User: The target is a PRC-barrel domain-containing protein from Sphingomonas.

Target sequence: MSFRTVMLLAAAATLSPSLGQAQETTSPTPAAVPKKGFALKDRDGKKIGTVDMVSASGVVTFIRDMRIYRVPLATVSTNGRTSTTSLSWAEIRN

Starting nanobody, numbered sequentially along the chain: EVQLQASGGGFVQPGGSLRLSCAASGATSSNAAMGWFRQAPGKEREFVSAIEVGYDNIHYYADSVKGRFTISRDNSKNTVYLQMNSLRAEDTATYYCAWLQDDGGVFVPRYWGQGTQVTVSS

Here is the predicted structure of the unmutated complex.
């Protein structure tokens, strides 16, 4: 039985705070989720594409070089109109 | 091995519509997509639209065609369709159907059909 899990090469686990509560504040700022048209950057800050779709199954996609790239939503953080994945471009294109 | 047969091209006036069809045979993978690419004279081939072969009805569009083109799939016939509405002169190209194979979380075009010509002219 062979499994391919290359998409699951997410960044190492982050250190937890000493408190058991890793919560966002209740700021009224608009939701910080990826949307179609947002710039997508890799971990090194390099723009690698533009968000095409965010699937219900937890995948963010972008299309470049005649290929459809898929990164796990869990790796993506968003600030304003810019989304950043914790993966590097090298990890994603391999 | 996947074999692809594309059809439905033709001549149409600006604002008109065409529907392309692509039938796949020999396909054995469920972790794949079928899609359309196009190539105008003197330009590189570019992505148009794709739909995943699985059950999730996931589909993709190039920005230049979104809102005008609709991709759909008939699972019983292993066939994808591209409904092209509001056609413009810049949509003139040879349209190619492709089978996109999953390679490490990336859909990569692996098998290509013959092109079908779409010409949009007054």
């Amino acid at each position: 039985m062979s499994f391919r899990t290359v998409m699951l090469l997410a960044a190492a686990a982050t250190l937890s705070p000493s408190l058991g509560q890793a919560q966002e504040t209740t700021s009224p700022t608009p939701a910080a989720v990826p949307k179609k048209g947002f710039a997508l950057k890799d971990r090194d800050g390099k723009k690698i594409g533009t968000v095409d779709m965010v699937s219900a199954s937890g995948v963010v996609t972008f299309i470049r070089d005649m290929r459809i790239y898929r990164v796990p939503l869990a790796t993506v953080s968003t600030n304003g109109r810019t989304s950043t994945t914790s993966l590097s471009w090298a990890e994603i294109r391999n | 091995e996947v074999q692809l047969q594309a059809s439905g091209g033709g001549f149409v006036q600006p604002g008109g519509s065409l529907r392309l069809s692509c039938a796949a045979s020999g396909a054995t993978s469920s972790n794949a997509a079928m899609g359309w690419f196009r190539q105008a004279p003197g330009k590189e081939r570019e992505f148009v639209s794709a739909i995943e072969v699985g059950y999730d009805n996931i589909h993709y569009y190039a920005d230049s065609v979104k809102g005008r083109f609709t991709i759909s799939r008939d699972n019983s016939k292993n066939t994808v369709y591209l409904q092209m509405n509001s056609l413009r002169a810049e949509d003139t190209a040879t349209y190619y159907c492709a089978w996109l194979q999953d390679d490490g979380g990336v859909f990569v075009p692996r098998y290509w059909g013959q092109g079908t010509q779409v010409t949009v002219s007054s």

Model: Every structure and binding effect described here is computed, not measured.

User: In the binder's CDR3, D102 forms a salt bridge with target R70. Is predicted binding increased, decreased or unchanged by D102G?

Model: Increased, so this variant becomes the working design. G102 makes no lasting contact, and binder G105 loses a backbone hydrogen bond to target R70. These losses don't explain the gain, though glycine may let the loop settle more comfortably.

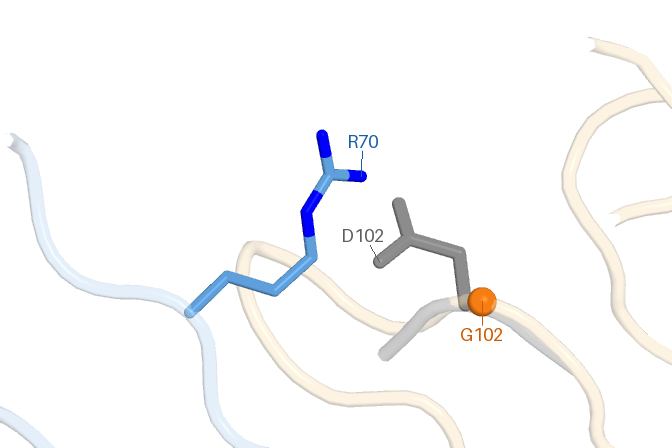
D102G beside target R70, with the old side chain in gray, the new residue in orange and the target in blue. Only one of the repeated predictions is pictured each time, with dashes for its possible hydrogen bonds; some don't hold up in repeat predictions, and the text doesn't count them.

User: CDR3's L100 rests against target I68. How would L100K change engagement?

Model: It greatly weakens predicted engagement. No reliable bound arrangement emerges, perhaps because a charge suits this hydrophobic spot poorly.

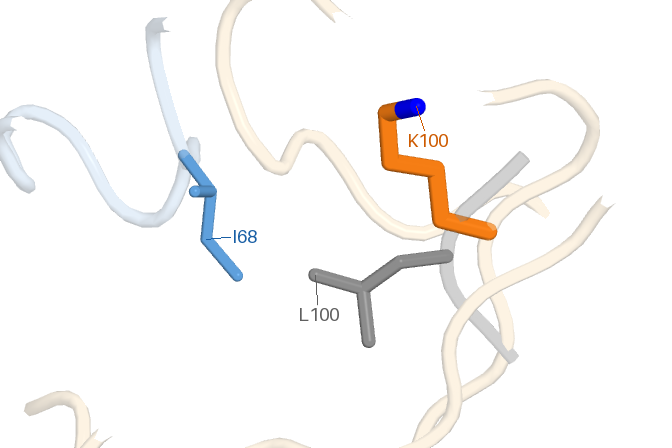
L100K, overlaid on the earlier design's pose, with target I68.

User: CDR3's P109 touches target M66. How does P109A alter the interaction?

Model: The modelled interaction is sharply diminished. Alanine loses that contact and binder Y60 leaves target I63, although binder G104 gains a backbone hydrogen bond to target R70. Proline's ring may both supply packing and brace the loop.

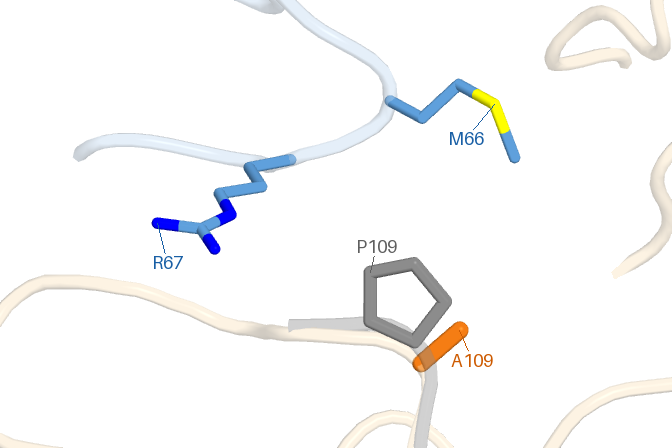
P109A with target M66 and R67.

User: Would P109Q, at that same contact with target M66, raise or lower binding?

Model: Lower it greatly, by prediction. The binder has no dependable placement, plausibly because flexible, polar glutamine cannot stand in for the ring.

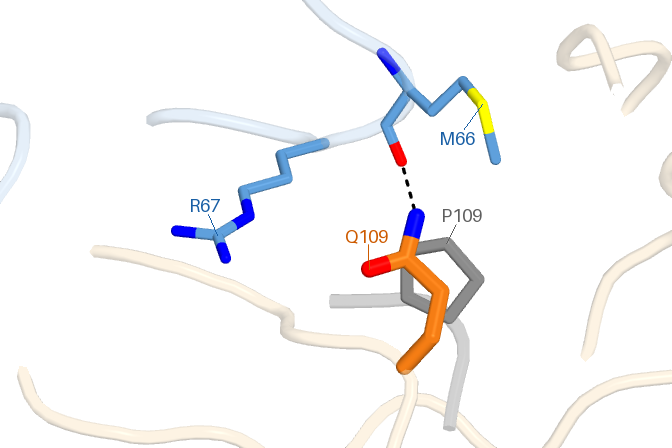
P109Q with target M66 and R67.

User: How would you classify L100F, which replaces the leucine against target I68?

Model: Predicted binding is greatly decreased. F100 still touches target I68 and binder G104 gains a backbone hydrogen bond to target R70, but binder R45 loses target M66. The larger ring may disturb neighboring packing.

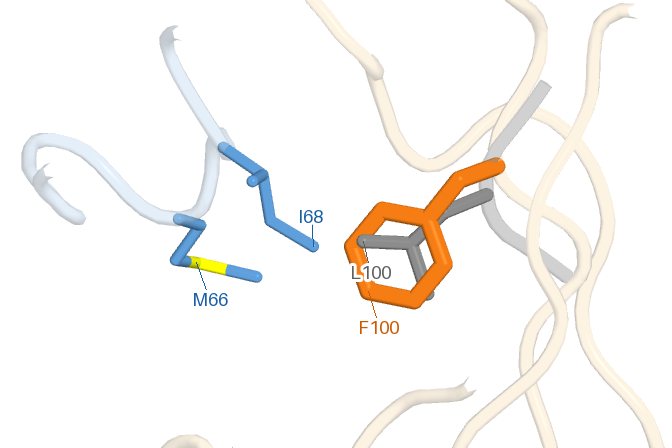
L100F with target M66 and I68.

User: In the working design, CDR3's G105 shares a backbone-to-backbone hydrogen bond with target R70. What does G105E do to engagement?

Model: It is predicted to weaken it severely. Yet E105 keeps that bond and adds packing, further hydrogen bonding and a salt bridge with target R70. The contacts don't explain the loss; stripping water from the carboxylate may cost more than they return.

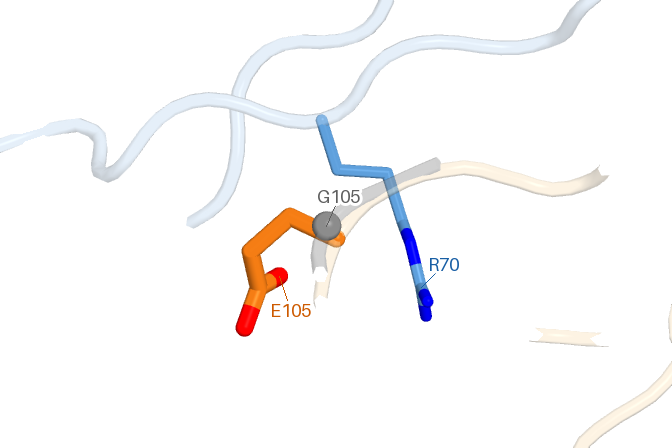
G105E with target R70.

User: CDR3's Q101 has no persistent target contact. How does Q101E affect the interaction?

Model: The computed interaction is greatly diminished. E101 has no persistent contact either, so the cause is unclear, though the added charge could unsettle the loop.

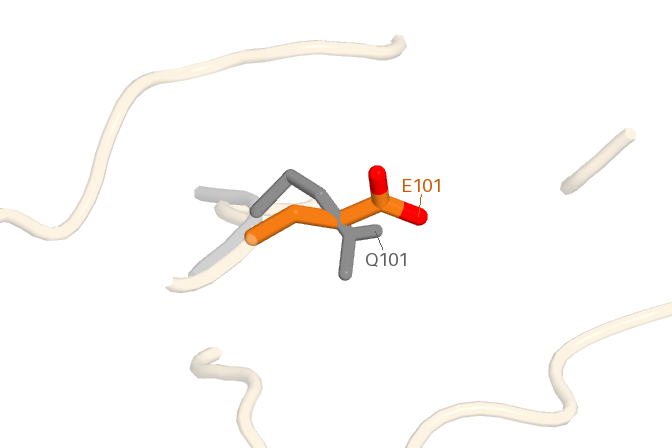
Q101E, with no target residue near enough to draw.

User: Should L100I, again replacing the leucine on target I68, raise or lower binding?

Model: It is expected to lower it steeply, and no convincing complex emerges. With lysine, phenylalanine and even its own isomer disfavored, leucine's particular shape seems to matter.

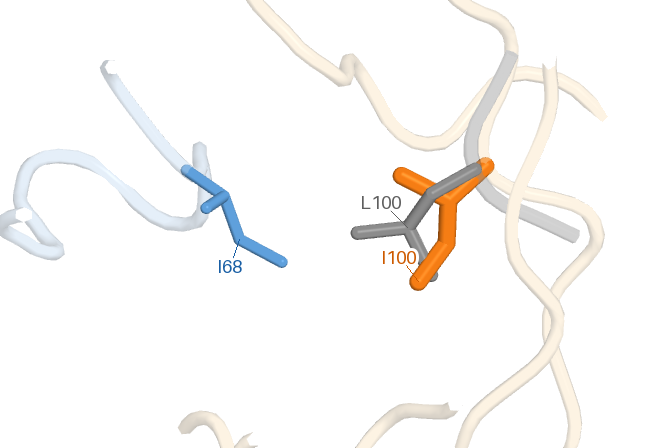
L100I with target I68.

User: CDR3's V106 lies against target R67 and Y69. Is binding increased, decreased or unchanged with V106I?

Model: About unchanged in the prediction, so valine stays. I106 keeps both contacts and reaches target R93. Binder G104 gains a backbone hydrogen bond to target R70 while binder Y60 loses target I63, so gains and losses may cancel.

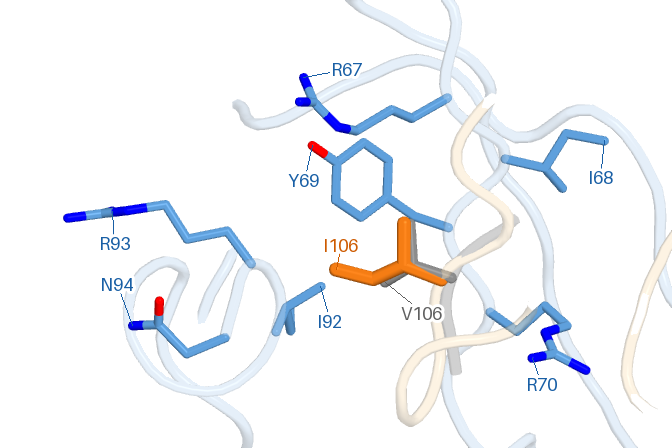
V106I among target residues including R67, Y69 and R93.

User: How would P109V, replacing the proline on target M66, change engagement?

Model: It weakens modelled engagement drastically, leaving the binder's placement uncertain. A similarly sized hydrophobic residue apparently isn't enough, which points to proline's backbone constraint.

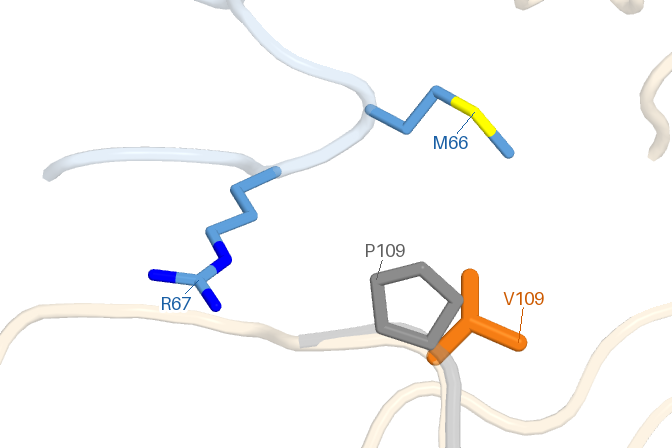
P109V with target M66 and R67.

User: In CDR2, I58 contacts target M53. How does I58F alter the interaction?

Model: The predicted interaction is diminished. F58 touches target M53 and S55, but binder Y60 loses target I63. The bulky ring may shift the adjacent framework.

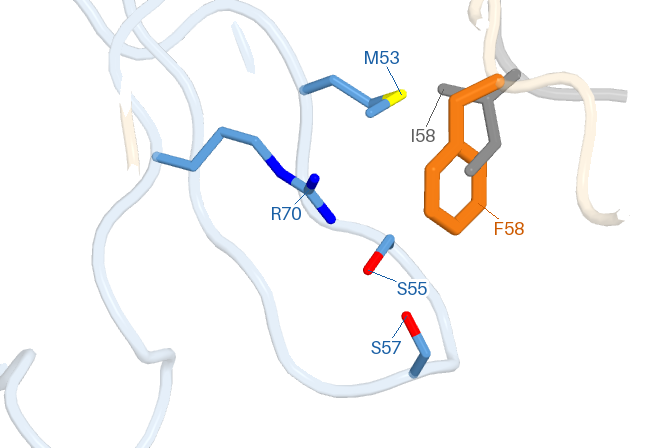
I58F with target M53, S55, S57 and R70.

User: CDR3's D103 makes no lasting target contact. Would D103R raise or lower binding?

Model: Raise it, according to the prediction, and it joins D102G in the working design. R103 only grazes target N94, which explains little. Removing another negative charge from this loop may be what helps.

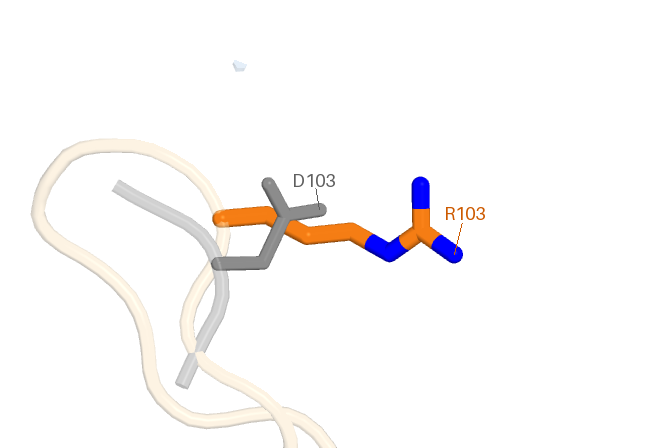
D103R, with no target residue close enough to show.

User: G105 still pairs with the backbone of target R70. How would you classify G105E on this new background?

Model: Computed binding is again greatly decreased. E105 keeps the backbone pairing and adds hydrogen bonding and packing with target R70, now without a salt bridge. Glutamate seems ill-suited here on either background.

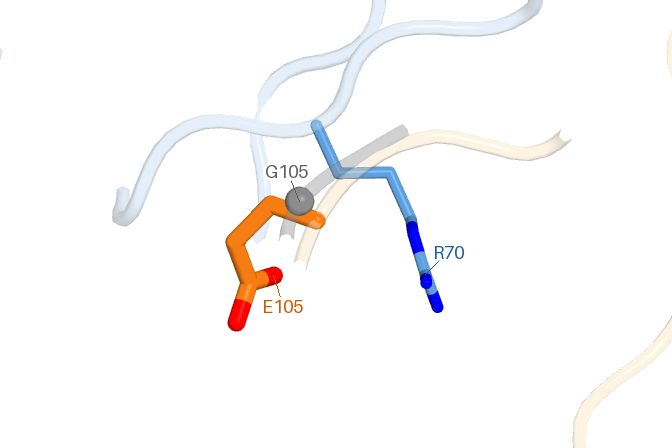
G105E in the D103R background, with target R70.

User: How would the uncharged G105N, at that same backbone contact, change engagement?

Model: It weakens predicted engagement, though less than glutamate. N105 retains only the backbone bond to target R70. Its polar side chain may give up water without finding a partner.

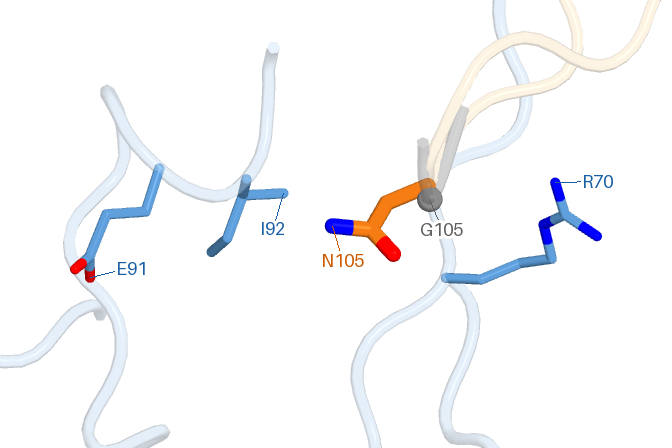
G105N with target R70, E91 and I92.

User: CDR3's F107 pairs with the backbone of target I68 and lies against target I68 and R70. What does F107G do to the interaction?

Model: The modelled interaction is severely diminished, with no trustworthy bound structure. Glycine probably both removes the ring's packing and loosens the paired backbone.

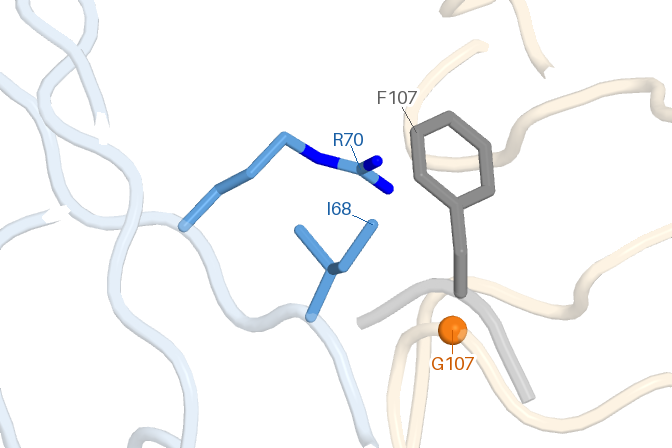
F107G with target I68 and R70.

User: Would G105Y, replacing the glycine bonded to target R70, raise or lower binding?

Model: It is expected to raise it greatly, and it enters the working design. Y105 keeps the backbone bond and settles against target P72, L87, E91 and I92. This largely hydrophobic patch plausibly rewards an aromatic ring where glutamate and asparagine fit poorly. Elsewhere, binder D56 gains a hydrogen bond to target S57 and binder I58 reaches target S55, while binder Y60 leaves target M53 and binder R103 nears the like-charged target R67.

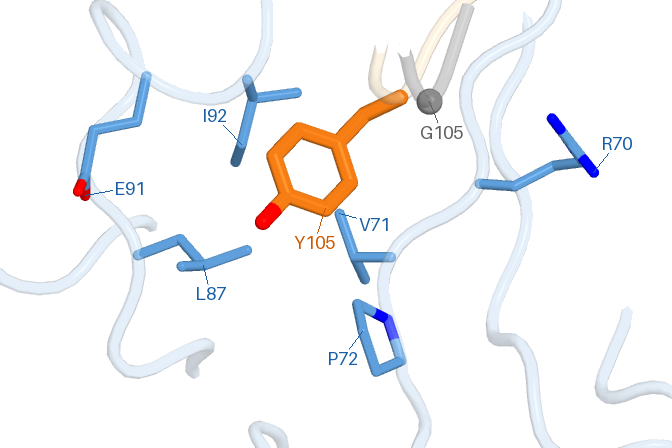
G105Y with target R70, V71, P72, L87, E91 and I92.

User: CDR2's I58 now touches target M53 and S55. Is binding increased, decreased or unchanged by I58T?

Model: Predicted binding is essentially unchanged, so isoleucine stays. T58 only brushes target M53, but binder Y60 regains its contact with that residue, perhaps compensating.

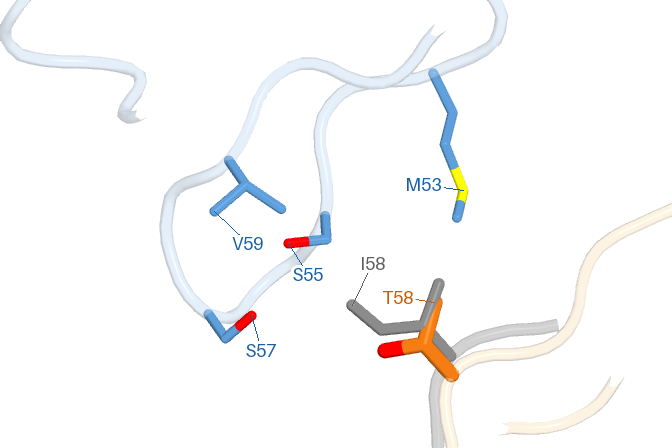
I58T with target M53, S55, S57 and V59.

User: Which design is best overall, and what does this target want from a binder?

Model: The best carries D102G+D103R+G105Y and is predicted to bind far better than the start, with a confidently modelled interface.

Its sequence: EVQLQASGGGFVQPGGSLRLSCAASGATSSNAAMGWFRQAPGKEREFVSAIEVGYDNIHYYADSVKGRFTISRDNSKNTVYLQMNSLRAEDTATYYCAWLQGRGYVFVPRYWGQGTQVTVSS

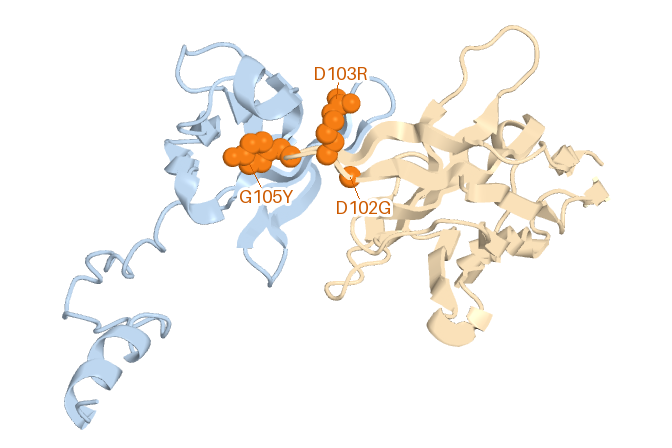
The final complex, with the target pale blue, the binder pale orange and D102G+D103R+G105Y as orange spheres.

The predictions favor a CDR3 whose backbone pairs with target R70 and I68 through positions 105 and 107, with aromatic rings at both. Y105 covers the patch around target P72, L87 and I92, and F107 lies on target I68 and R70. They also favor leucine at binder 100 against target I68 and proline at binder 109 against target M66. Valine or isoleucine serves at binder 106, and isoleucine or threonine at binder 58.

Around these, binder F37, R45 and W112 meet target M66, and binder F47 and Y60 cover target I63 and I68. Salt bridges join binder E52 to target R70 and binder D63 to target K36. No variant tests these supporting binder residues.

The predictions disfavor acidic side chains at binder 101, 102, 103 and 105, even where a salt bridge forms. They also argue against asparagine at 105, phenylalanine at 58, stripping the ring from F107, and assuming that a similar side chain can replace L100 or P109.